Side-chain swaps in an antibody Fv against a HigB family toxin

The target is a type II toxin-antitoxin system HigB family toxin from Pseudomonadota: MHVITQKRIWEAKEKWPHSASALDAWYRLMSKLAPKDFAEMKQAFPSVDKVADKHVFDIGGNKLRLIAVVDYRFKKVFIRAVLDHKEYDRNQWK

The starting Fv, numbered sequentially along its heavy (H:) and light (L:) chains, is: VH: QVQLQESGPGLVKPSQTLSLTCSFSGFSVSSSDLGFGWIRQPSGKGLEWLAHISYSDSPYYNPSLKSRLTISKDTSKNQVSLKITSVTAADTAVYFCARIEDLIVLFESWGQGTLVTVSS VL: DIQMTQSTSSLSASVGDRVTITCRASQSILGNLNWYQQKPGKAVKLLIYWTDFLQSGVPSRFSGSGSGTDYTLTISSLQQEDFATYFCQQRRGNLSTFGQGTKLEIK

In silico complex, binder last:
Amino acid sequence: MHVITQKRIWEAKEKWPHSASALDAWYRLMSKLAPKDFAEMKQAFPSVDKVADKHVFDIGGNKLRLIAVVDYRFKKVFIRAVLDHKEYDRNQWK
Amino acid sequence: QVQLQESGPGLVKPSQTLSLTCSFSGFSVSSSDLGFGWIRQPSGKGLEWLAHISYSDSPYYNPSLKSRLTISKDTSKNQVSLKITSVTAADTAVYFCARIEDLIVLFESWGQGTLVTVSS
Amino acid sequence: DIQMTQSTSSLSASVGDRVTITCRASQSILGNLNWYQQKPGKAVKLLIYWTDFLQSGVPSRFSGSGSGTDYTLTISSLQQEDFATYFCQQRRGNLSTFGQGTKLEIK
Repeated sequence: MHVITQKRIWEAKEKWPHSASALDAWYRLMSKLAPKDFAEMKQAFPSVDKVADKHVFDIGGNKLRLIAVVDYRFKKVFIRAVLDHKEYDRNQWK
Repeated sequence: QVQLQESGPGLVKPSQTLSLTCSFSGFSVSSSDLGFGWIRQPSGKGLEWLAHISYSDSPYYNPSLKSRLTISKDTSKNQVSLKITSVTAADTAVYFCARIEDLIVLFESWGQGTLVTVSS
Repeated sequence: DIQMTQSTSSLSASVGDRVTITCRASQSILGNLNWYQQKPGKAVKLLIYWTDFLQSGVPSRFSGSGSGTDYTLTISSLQQEDFATYFCQQRRGNLSTFGQGTKLEIK
């Protein structure tokens, strides 16, 4: 998948240094994969969830939520936000 | 450095319940980024995945053994346990616990294993 | 149910050799294929995950490759400490299966 953009990962790593390796691992794996649909995405990332038109990835377990819009047809992943637990629970990313 | 230590009964009689415990040092089993799993190896044979429990306490079991397995987490003792009911000689194996990176369910760190023999 | 087959149970090689160990899935998998090293009396060590990602702390002489049903672990220059049994493992969702293992022996 083409991840748009890696800058979102760099910014998240600066804000949450303890989660840097988990963020890098997600980016490397997502960049390598080409899942056809949500079912295949969930085979690779079992904790991924769909909320409305967005995908929510658990990064570092419950520490961070990576919010993305996924275009399976064009194999693109648009990072909308990376949030901690408090920010995520405020539901402003929807 | 992660430290995992399996503990088991050594010897169990057929038809009894086998109880295994994994103890951890250097981190908490309640960590939000960790799962835990159990794998076994009969003598001279390969590895067989038994079960794992996610960071959110959802259990997952090998379908061929599911009716006999229970995995649980005890945060007060910092332990993860596995029970196997109605054991037979086929359950004689070295049992390993492992810490799981939960994003991709990756068995990152393993204990050294504990031998369990099922014999009369 | 996905079966993993390591067709070679034992392999002999000399220090400095390039060694390949193969693993075959009973059906196409999405590249979620991991490699482990087991030595007697020691904890099993993760080497490679998702086909070709090297685990932290693993020497660069280890590499992985493959796609679909066919996967390989390569040791580019075998060292004395590489005597071990090597297992492949696939994961699909929350279900995992292991290969039978390949024992690497030094001549």

All structures and binding effects described here are computed predictions, not measurements.

Step 1. Combining H:Val105Leu with L:Phe53Tyr is predicted to weaken binding greatly. In the starting design, H:Val105 in CDR-H3 rests on target Pro46, and L:Phe53 in CDR-L2 lies against target Arg28, Leu29 and Lys32. The variant has no reliable bound structure, so contacts cannot explain the loss. The starting design remains the parent, the best design so far.

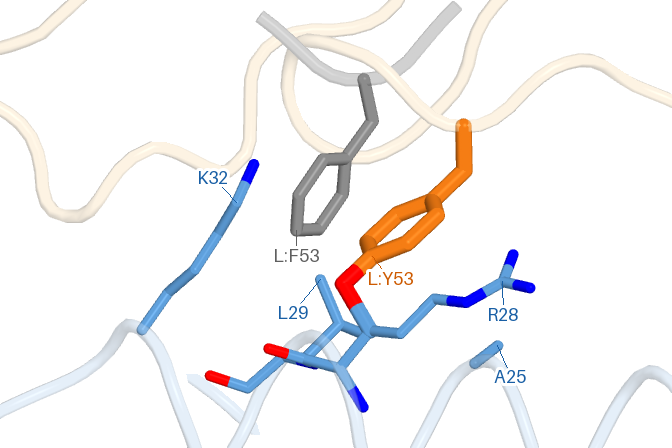
L:Phe53Tyr, with the old side chain gray, the new one orange, and target Ala25, Arg28, Leu29 and Lys32 blue. In every panel, a dashed line is a polar contact in that particular model; only those that persist from model to model count as bonds in the text.

Step 2. With L:Phe53Tyr and L:Arg92Leu, predicted binding is much weaker. One swap adds a hydroxyl to the CDR-L2 ring, and the other removes a charged CDR-L3 side chain that grazes target Gln43. The new complex is too uncertain to assign blame, and neither swap is kept.

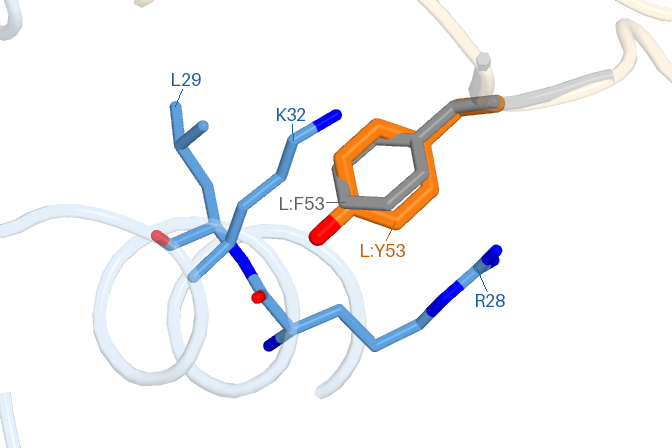
L:Phe53Tyr overlaid on the parent's pose, with target Arg28, Leu29 and Lys32.

Step 3. L:Leu30Tyr alone is predicted to weaken binding sharply. The CDR-L1 leucine sits against target Glu40, whereas the tyrosine variant cannot be placed with confidence. A rigid aromatic ring may fit poorly here, and leucine stays.

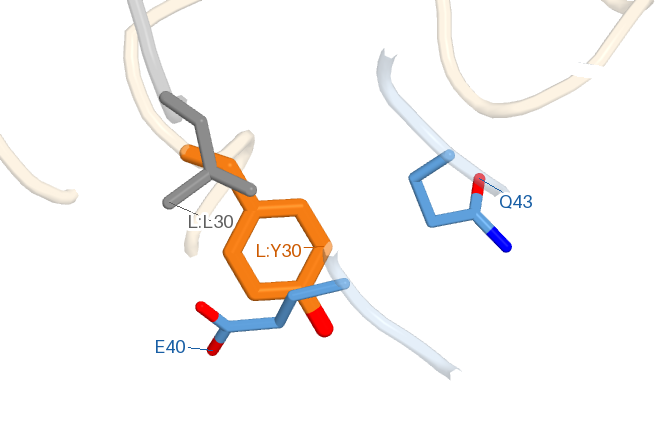
L:Leu30Tyr with target Glu40 and Gln43.

Step 4. L:Arg91Gln makes predicted binding far weaker. This CDR-L3 arginine hydrogen-bonds to the backbone of target Gln43 and Ala44 and leans on Pro46. The variant's contacts are uncertain, but the shorter, neutral glutamine probably cannot engage those carbonyls as well. The parent stands.

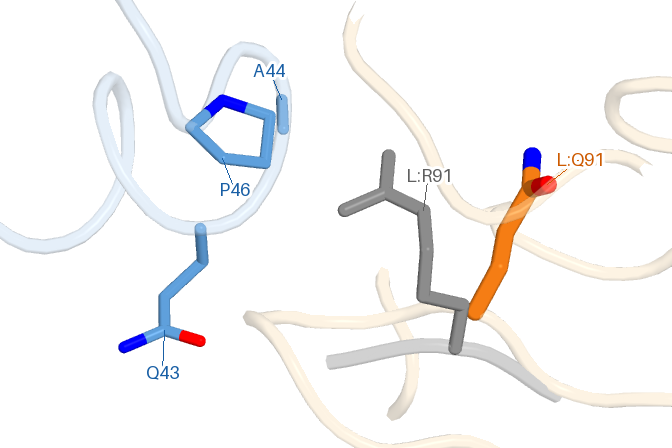
L:Arg91Gln overlaid on the parent's pose, with target Gln43, Ala44 and Pro46.

Step 5. L:Trp50Ile is predicted to strengthen binding. The CDR-L2 tryptophan touches target Leu29, Leu33 and Ala44 and has a backbone hydrogen bond with Lys32. Isoleucine touches only Leu29 and Lys32, and H:Ile104 loses target Phe45. Lost contacts do not explain a gain, though a compact aliphatic group may sit more comfortably against this target helix. The variant becomes the parent.

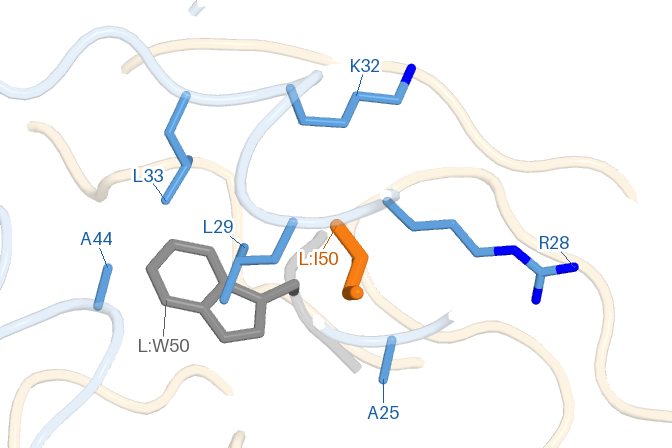
L:Trp50Ile with target Ala25, Arg28, Leu29, Lys32, Leu33 and Ala44.

Step 6. After L:Tyr49Ile and L:Arg91Lys, predicted binding is much weaker. The framework tyrosine's hydrogen bond to target Arg28 disappears. Lysine still meets target Pro46 but loses the bonds to the Gln43 and Ala44 backbone, suggesting that charge alone cannot replace arginine's guanidinium group. Elsewhere, H:Asp33 gains target Lys63 and H:Leu103 loses target Ile59. Either swap could be responsible, and both are dropped.

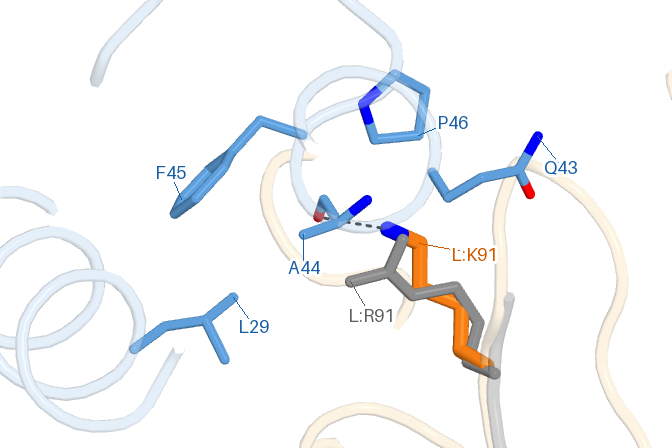
L:Arg91Lys with target Leu29, Gln43, Ala44, Phe45 and Pro46.

Step 7. Together, H:Ser31Thr, L:Ile50Trp, L:Arg91His and L:Arg92Tyr are predicted to weaken binding greatly. H:Ser31 has no lasting contact in the parent, but L:Ile50 meets target Leu29 and Lys32, and both arginines engage target Gln43. No dependable complex emerges. Losing the hydrogen bonds of L:Arg91 is one plausible cause among several, and the parent is unchanged.

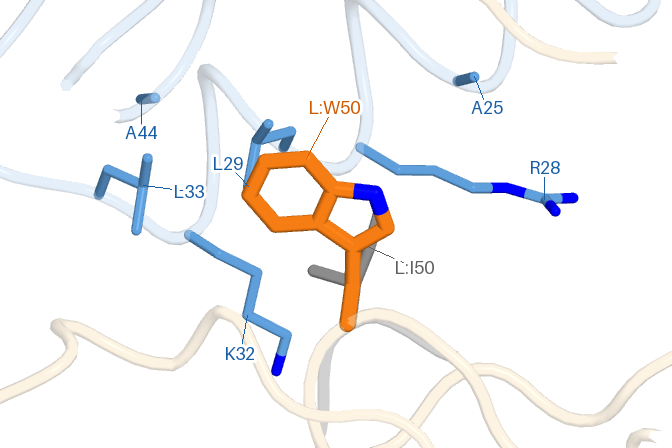
L:Ile50Trp overlaid on the parent's pose, with target Ala25, Arg28, Leu29, Lys32, Leu33 and Ala44.

Step 8. L:Leu30Asn gives weaker predicted binding. Leucine now spans target Leu33 and Glu40, while asparagine reaches only Leu33, although H:Ile104 regains target Phe45. Taken with the tyrosine result, this suggests that the site prefers a medium-sized nonpolar side chain. Leucine is retained.

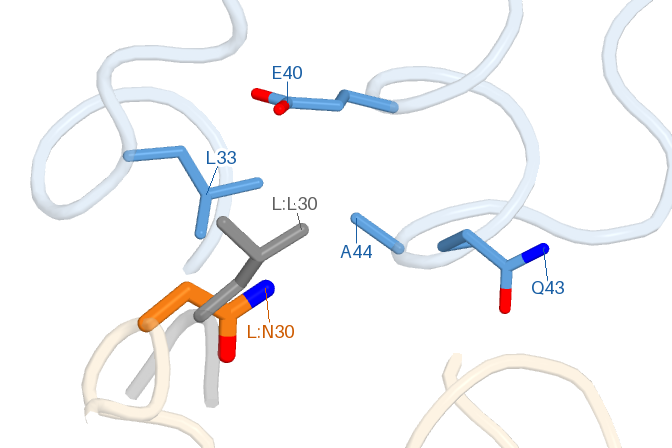
L:Leu30Asn with target Leu33, Glu40, Gln43 and Ala44.

Step 9. With H:Gly35Ala, H:Asp102Ser, L:Phe53Tyr and L:Asn94His, predicted binding is stronger. Neither heavy-chain position holds a steady target contact before or after. L:Tyr53 keeps target Arg28 and Lys32, and L:His94 keeps target Pro46, so the contacts leave the gain unexplained. All four swaps enter the parent, including the tyrosine that appeared in two discarded pairs.

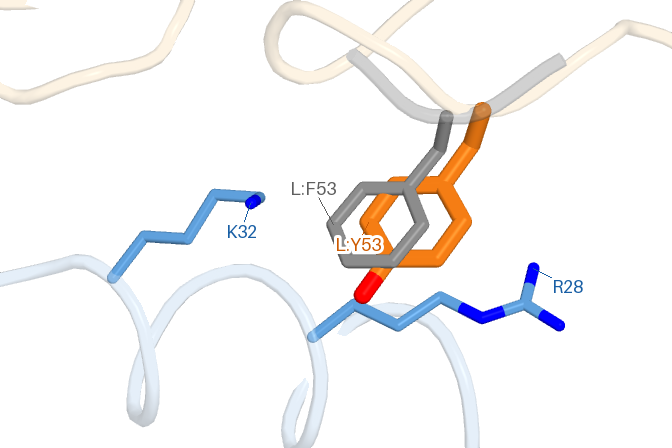
L:Phe53Tyr with target Arg28 and Lys32.

Step 10. The pair H:Val105Leu and L:Thr51Ala is predicted to strengthen binding. Leucine, like valine in the parent, only brushes target Pro46, and neither L:Thr51 nor L:Ala51 steadily touches the target. However, H:Ser32 gains a backbone-to-backbone hydrogen bond with target Asn62, and H:Ser102 gains a bond to the backbone of target Gly61. The benefit may therefore come indirectly, from how the loops settle. Both swaps are carried forward.

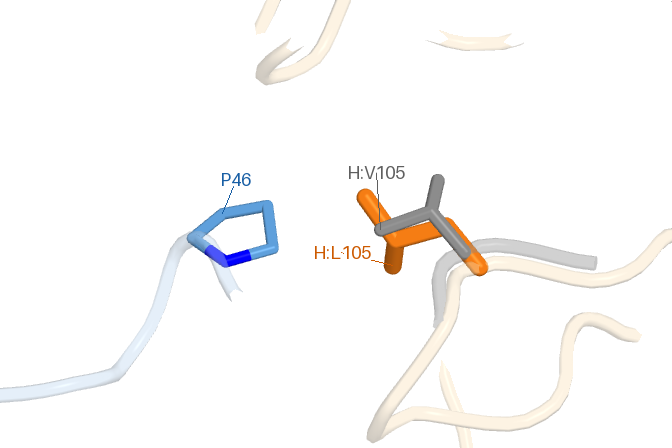
H:Val105Leu with target Pro46.

Step 11. L:Ile50Trp on its own leaves predicted binding far weaker. Tryptophan gives up isoleucine's contact with target Arg28 but adds Leu33, Ala44 and a backbone hydrogen bond with Lys32. Among other changes, L:Leu30 moves from target Leu33 to Glu40, H:Asp33 no longer nestles against target Lys63, and H:Leu103 loses target Ile59. The bulky ring seems to gain local contacts by shifting the Fv at the heavy chain's expense. Isoleucine stays.

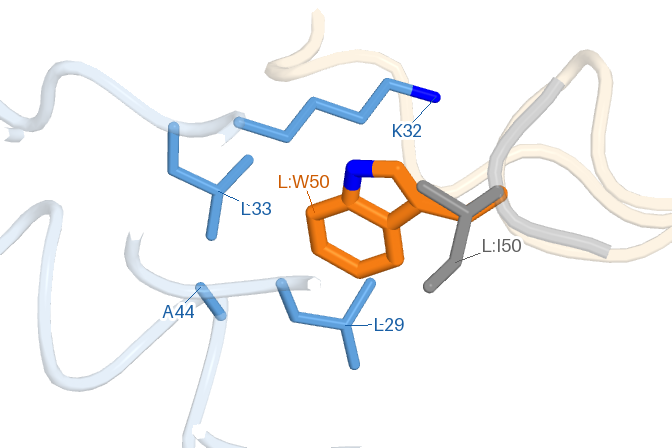
L:Ile50Trp with the parent overlaid on the variant's pose, showing target Leu29, Lys32, Leu33 and Ala44.

Step 12. H:Glu108Asp, L:Gly31Leu, L:Tyr53Phe and L:Leu95Thr are jointly predicted to weaken binding. The first and last positions lack steady target contacts in either form. L:Leu31 newly reaches target Leu33, and L:Phe53 adds target Leu29. Yet H:Asp33 again loses its close packing with target Lys63, as does H:Leu103 with target Ile59. The cause is not isolated, and the set is discarded.

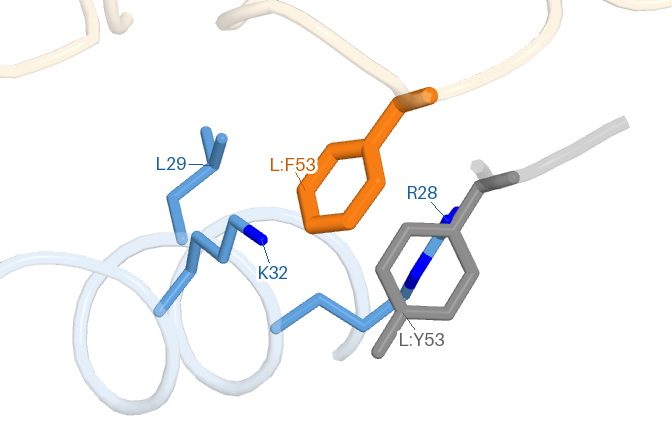
L:Tyr53Phe with target Arg28, Leu29 and Lys32.

Step 13. With L:Gly31Leu alone, predicted binding is weaker. Glycine has no stable contact, whereas leucine touches target Leu33. Other contacts also appear, including L:Tyr53 with target Leu29. However, H:Asp33 loses both its packing and its salt bridge with target Lys63, and H:Leu103 loses target Ile59. Added bulk near target Leu33 probably disturbs the heavy chain's fit, so glycine remains.

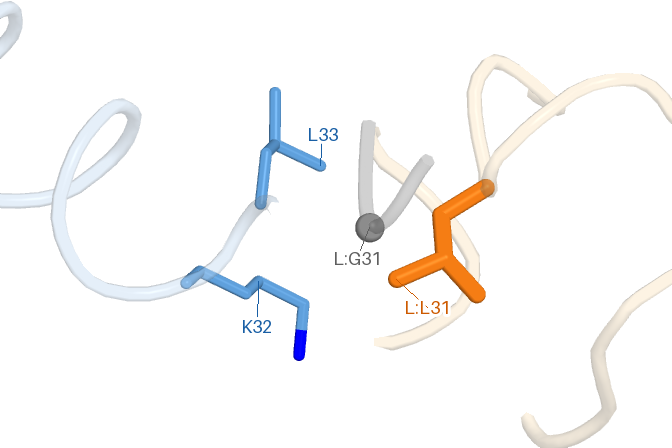
L:Gly31Leu with target Lys32 and Leu33.

Step 14. The set H:Ser31Ala, H:Phe107Met, L:Ile50Trp and L:Tyr53Phe is predicted to weaken binding. Neither heavy-chain position steadily contacts the target before or after, and L:Phe53 keeps target Arg28 and Lys32. Tryptophan again reaches target Leu33 and Ala44, while the heavy chain loses target Ile59 and the Lys63 salt bridge. The resemblance to step 11 suggests that tryptophan contributes. None of the swaps is kept.

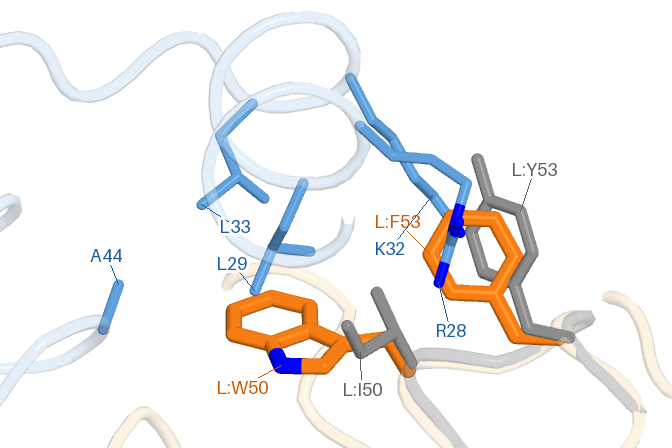
L:Ile50Trp and L:Tyr53Phe with the parent overlaid on the variant's pose, showing target Arg28, Leu29, Lys32, Leu33 and Ala44.

Step 15. After H:Asp33Glu, L:Leu30Tyr, L:Tyr49Ala and L:Arg92Tyr, predicted binding is much weaker. These swaps lengthen the acid paired with target Lys63, enlarge the group beside target Leu33, remove the hydroxyl bonded to target Arg28 and replace a neighbour of target Gln43. Without a trustworthy complex the new contacts are unknown, though L:Leu30Tyr was already unfavorable alone. The parent is retained.

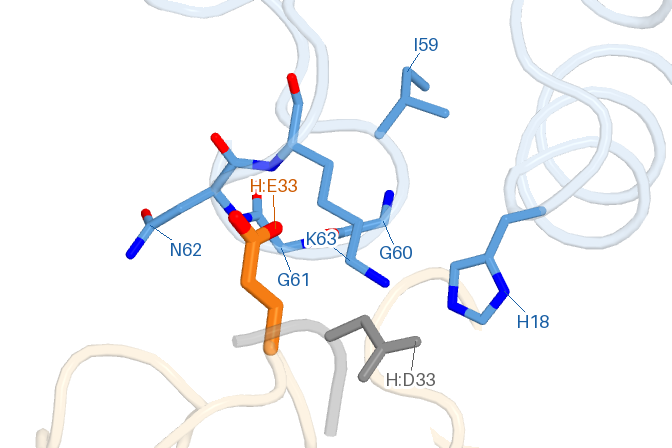
H:Asp33Glu overlaid on the parent's pose, with target His18, Ile59, Gly60, Gly61, Asn62 and Lys63.

The best design overall comes from step 10, and its predicted binding is far stronger than that of the start. It carries H:Gly35Ala, H:Asp102Ser, H:Val105Leu, L:Trp50Ile, L:Thr51Ala, L:Phe53Tyr and L:Asn94His: VH: QVQLQESGPGLVKPSQTLSLTCSFSGFSVSSSDLAFGWIRQPSGKGLEWLAHISYSDSPYYNPSLKSRLTISKDTSKNQVSLKITSVTAADTAVYFCARIESLILLFESWGQGTLVTVSS VL: DIQMTQSTSSLSASVGDRVTITCRASQSILGNLNWYQQKPGKAVKLLIYIADYLQSGVPSRFSGSGSGTDYTLTISSLQQEDFATYFCQQRRGHLSTFGQGTKLEIK

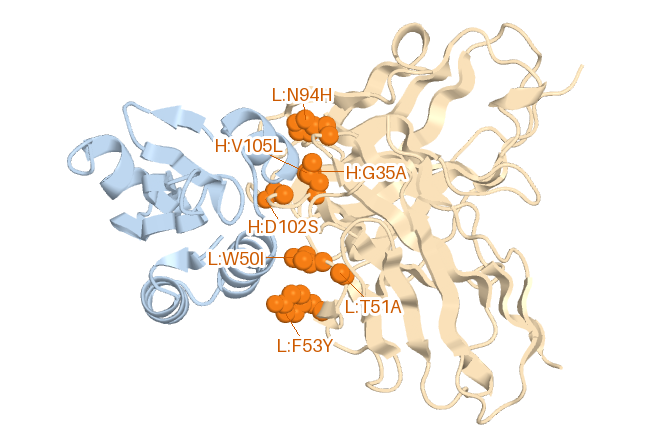
The final complex, with the target pale blue, the binder pale orange and side chains that differ from the start as orange spheres.

Along the target surface from Arg28 to Leu33, the predictions favor modest side chains: aliphatic L:Ile50 and L:Leu30, and tiny L:Gly31. In the confidently modelled final complex, aromatic L:Tyr53 covers target Arg28 and Lys32, while L:Tyr49 hydrogen-bonds to the first and acidic L:Asp52 pairs with the second. Around target Gln43 to Pro46, the predictions favor L:Arg91, which bonds to the backbone alongside L:Gly93.

On the heavy chain, the favored arrangement sets hydrophobic L-shaped packing from H:Leu103 against target Ala25, Trp26, Phe45 and Ile59, and acidic H:Asp33 against target Lys63. H:Ser32, H:Tyr55 and H:Ser102 hydrogen-bond to target Asn62, Asp58 and Gly61, respectively. These roles rest on modelled contacts, since none of these positions is swapped alone.

The predictions argue against replacing L:Arg91, exchanging L:Leu30 for tyrosine or asparagine, and adding bulk at L:Gly31 or L:Ile50. Extra contact near target Leu33 is not expected to strengthen binding when the heavy chain loses its fit against target Ile59 and Lys63.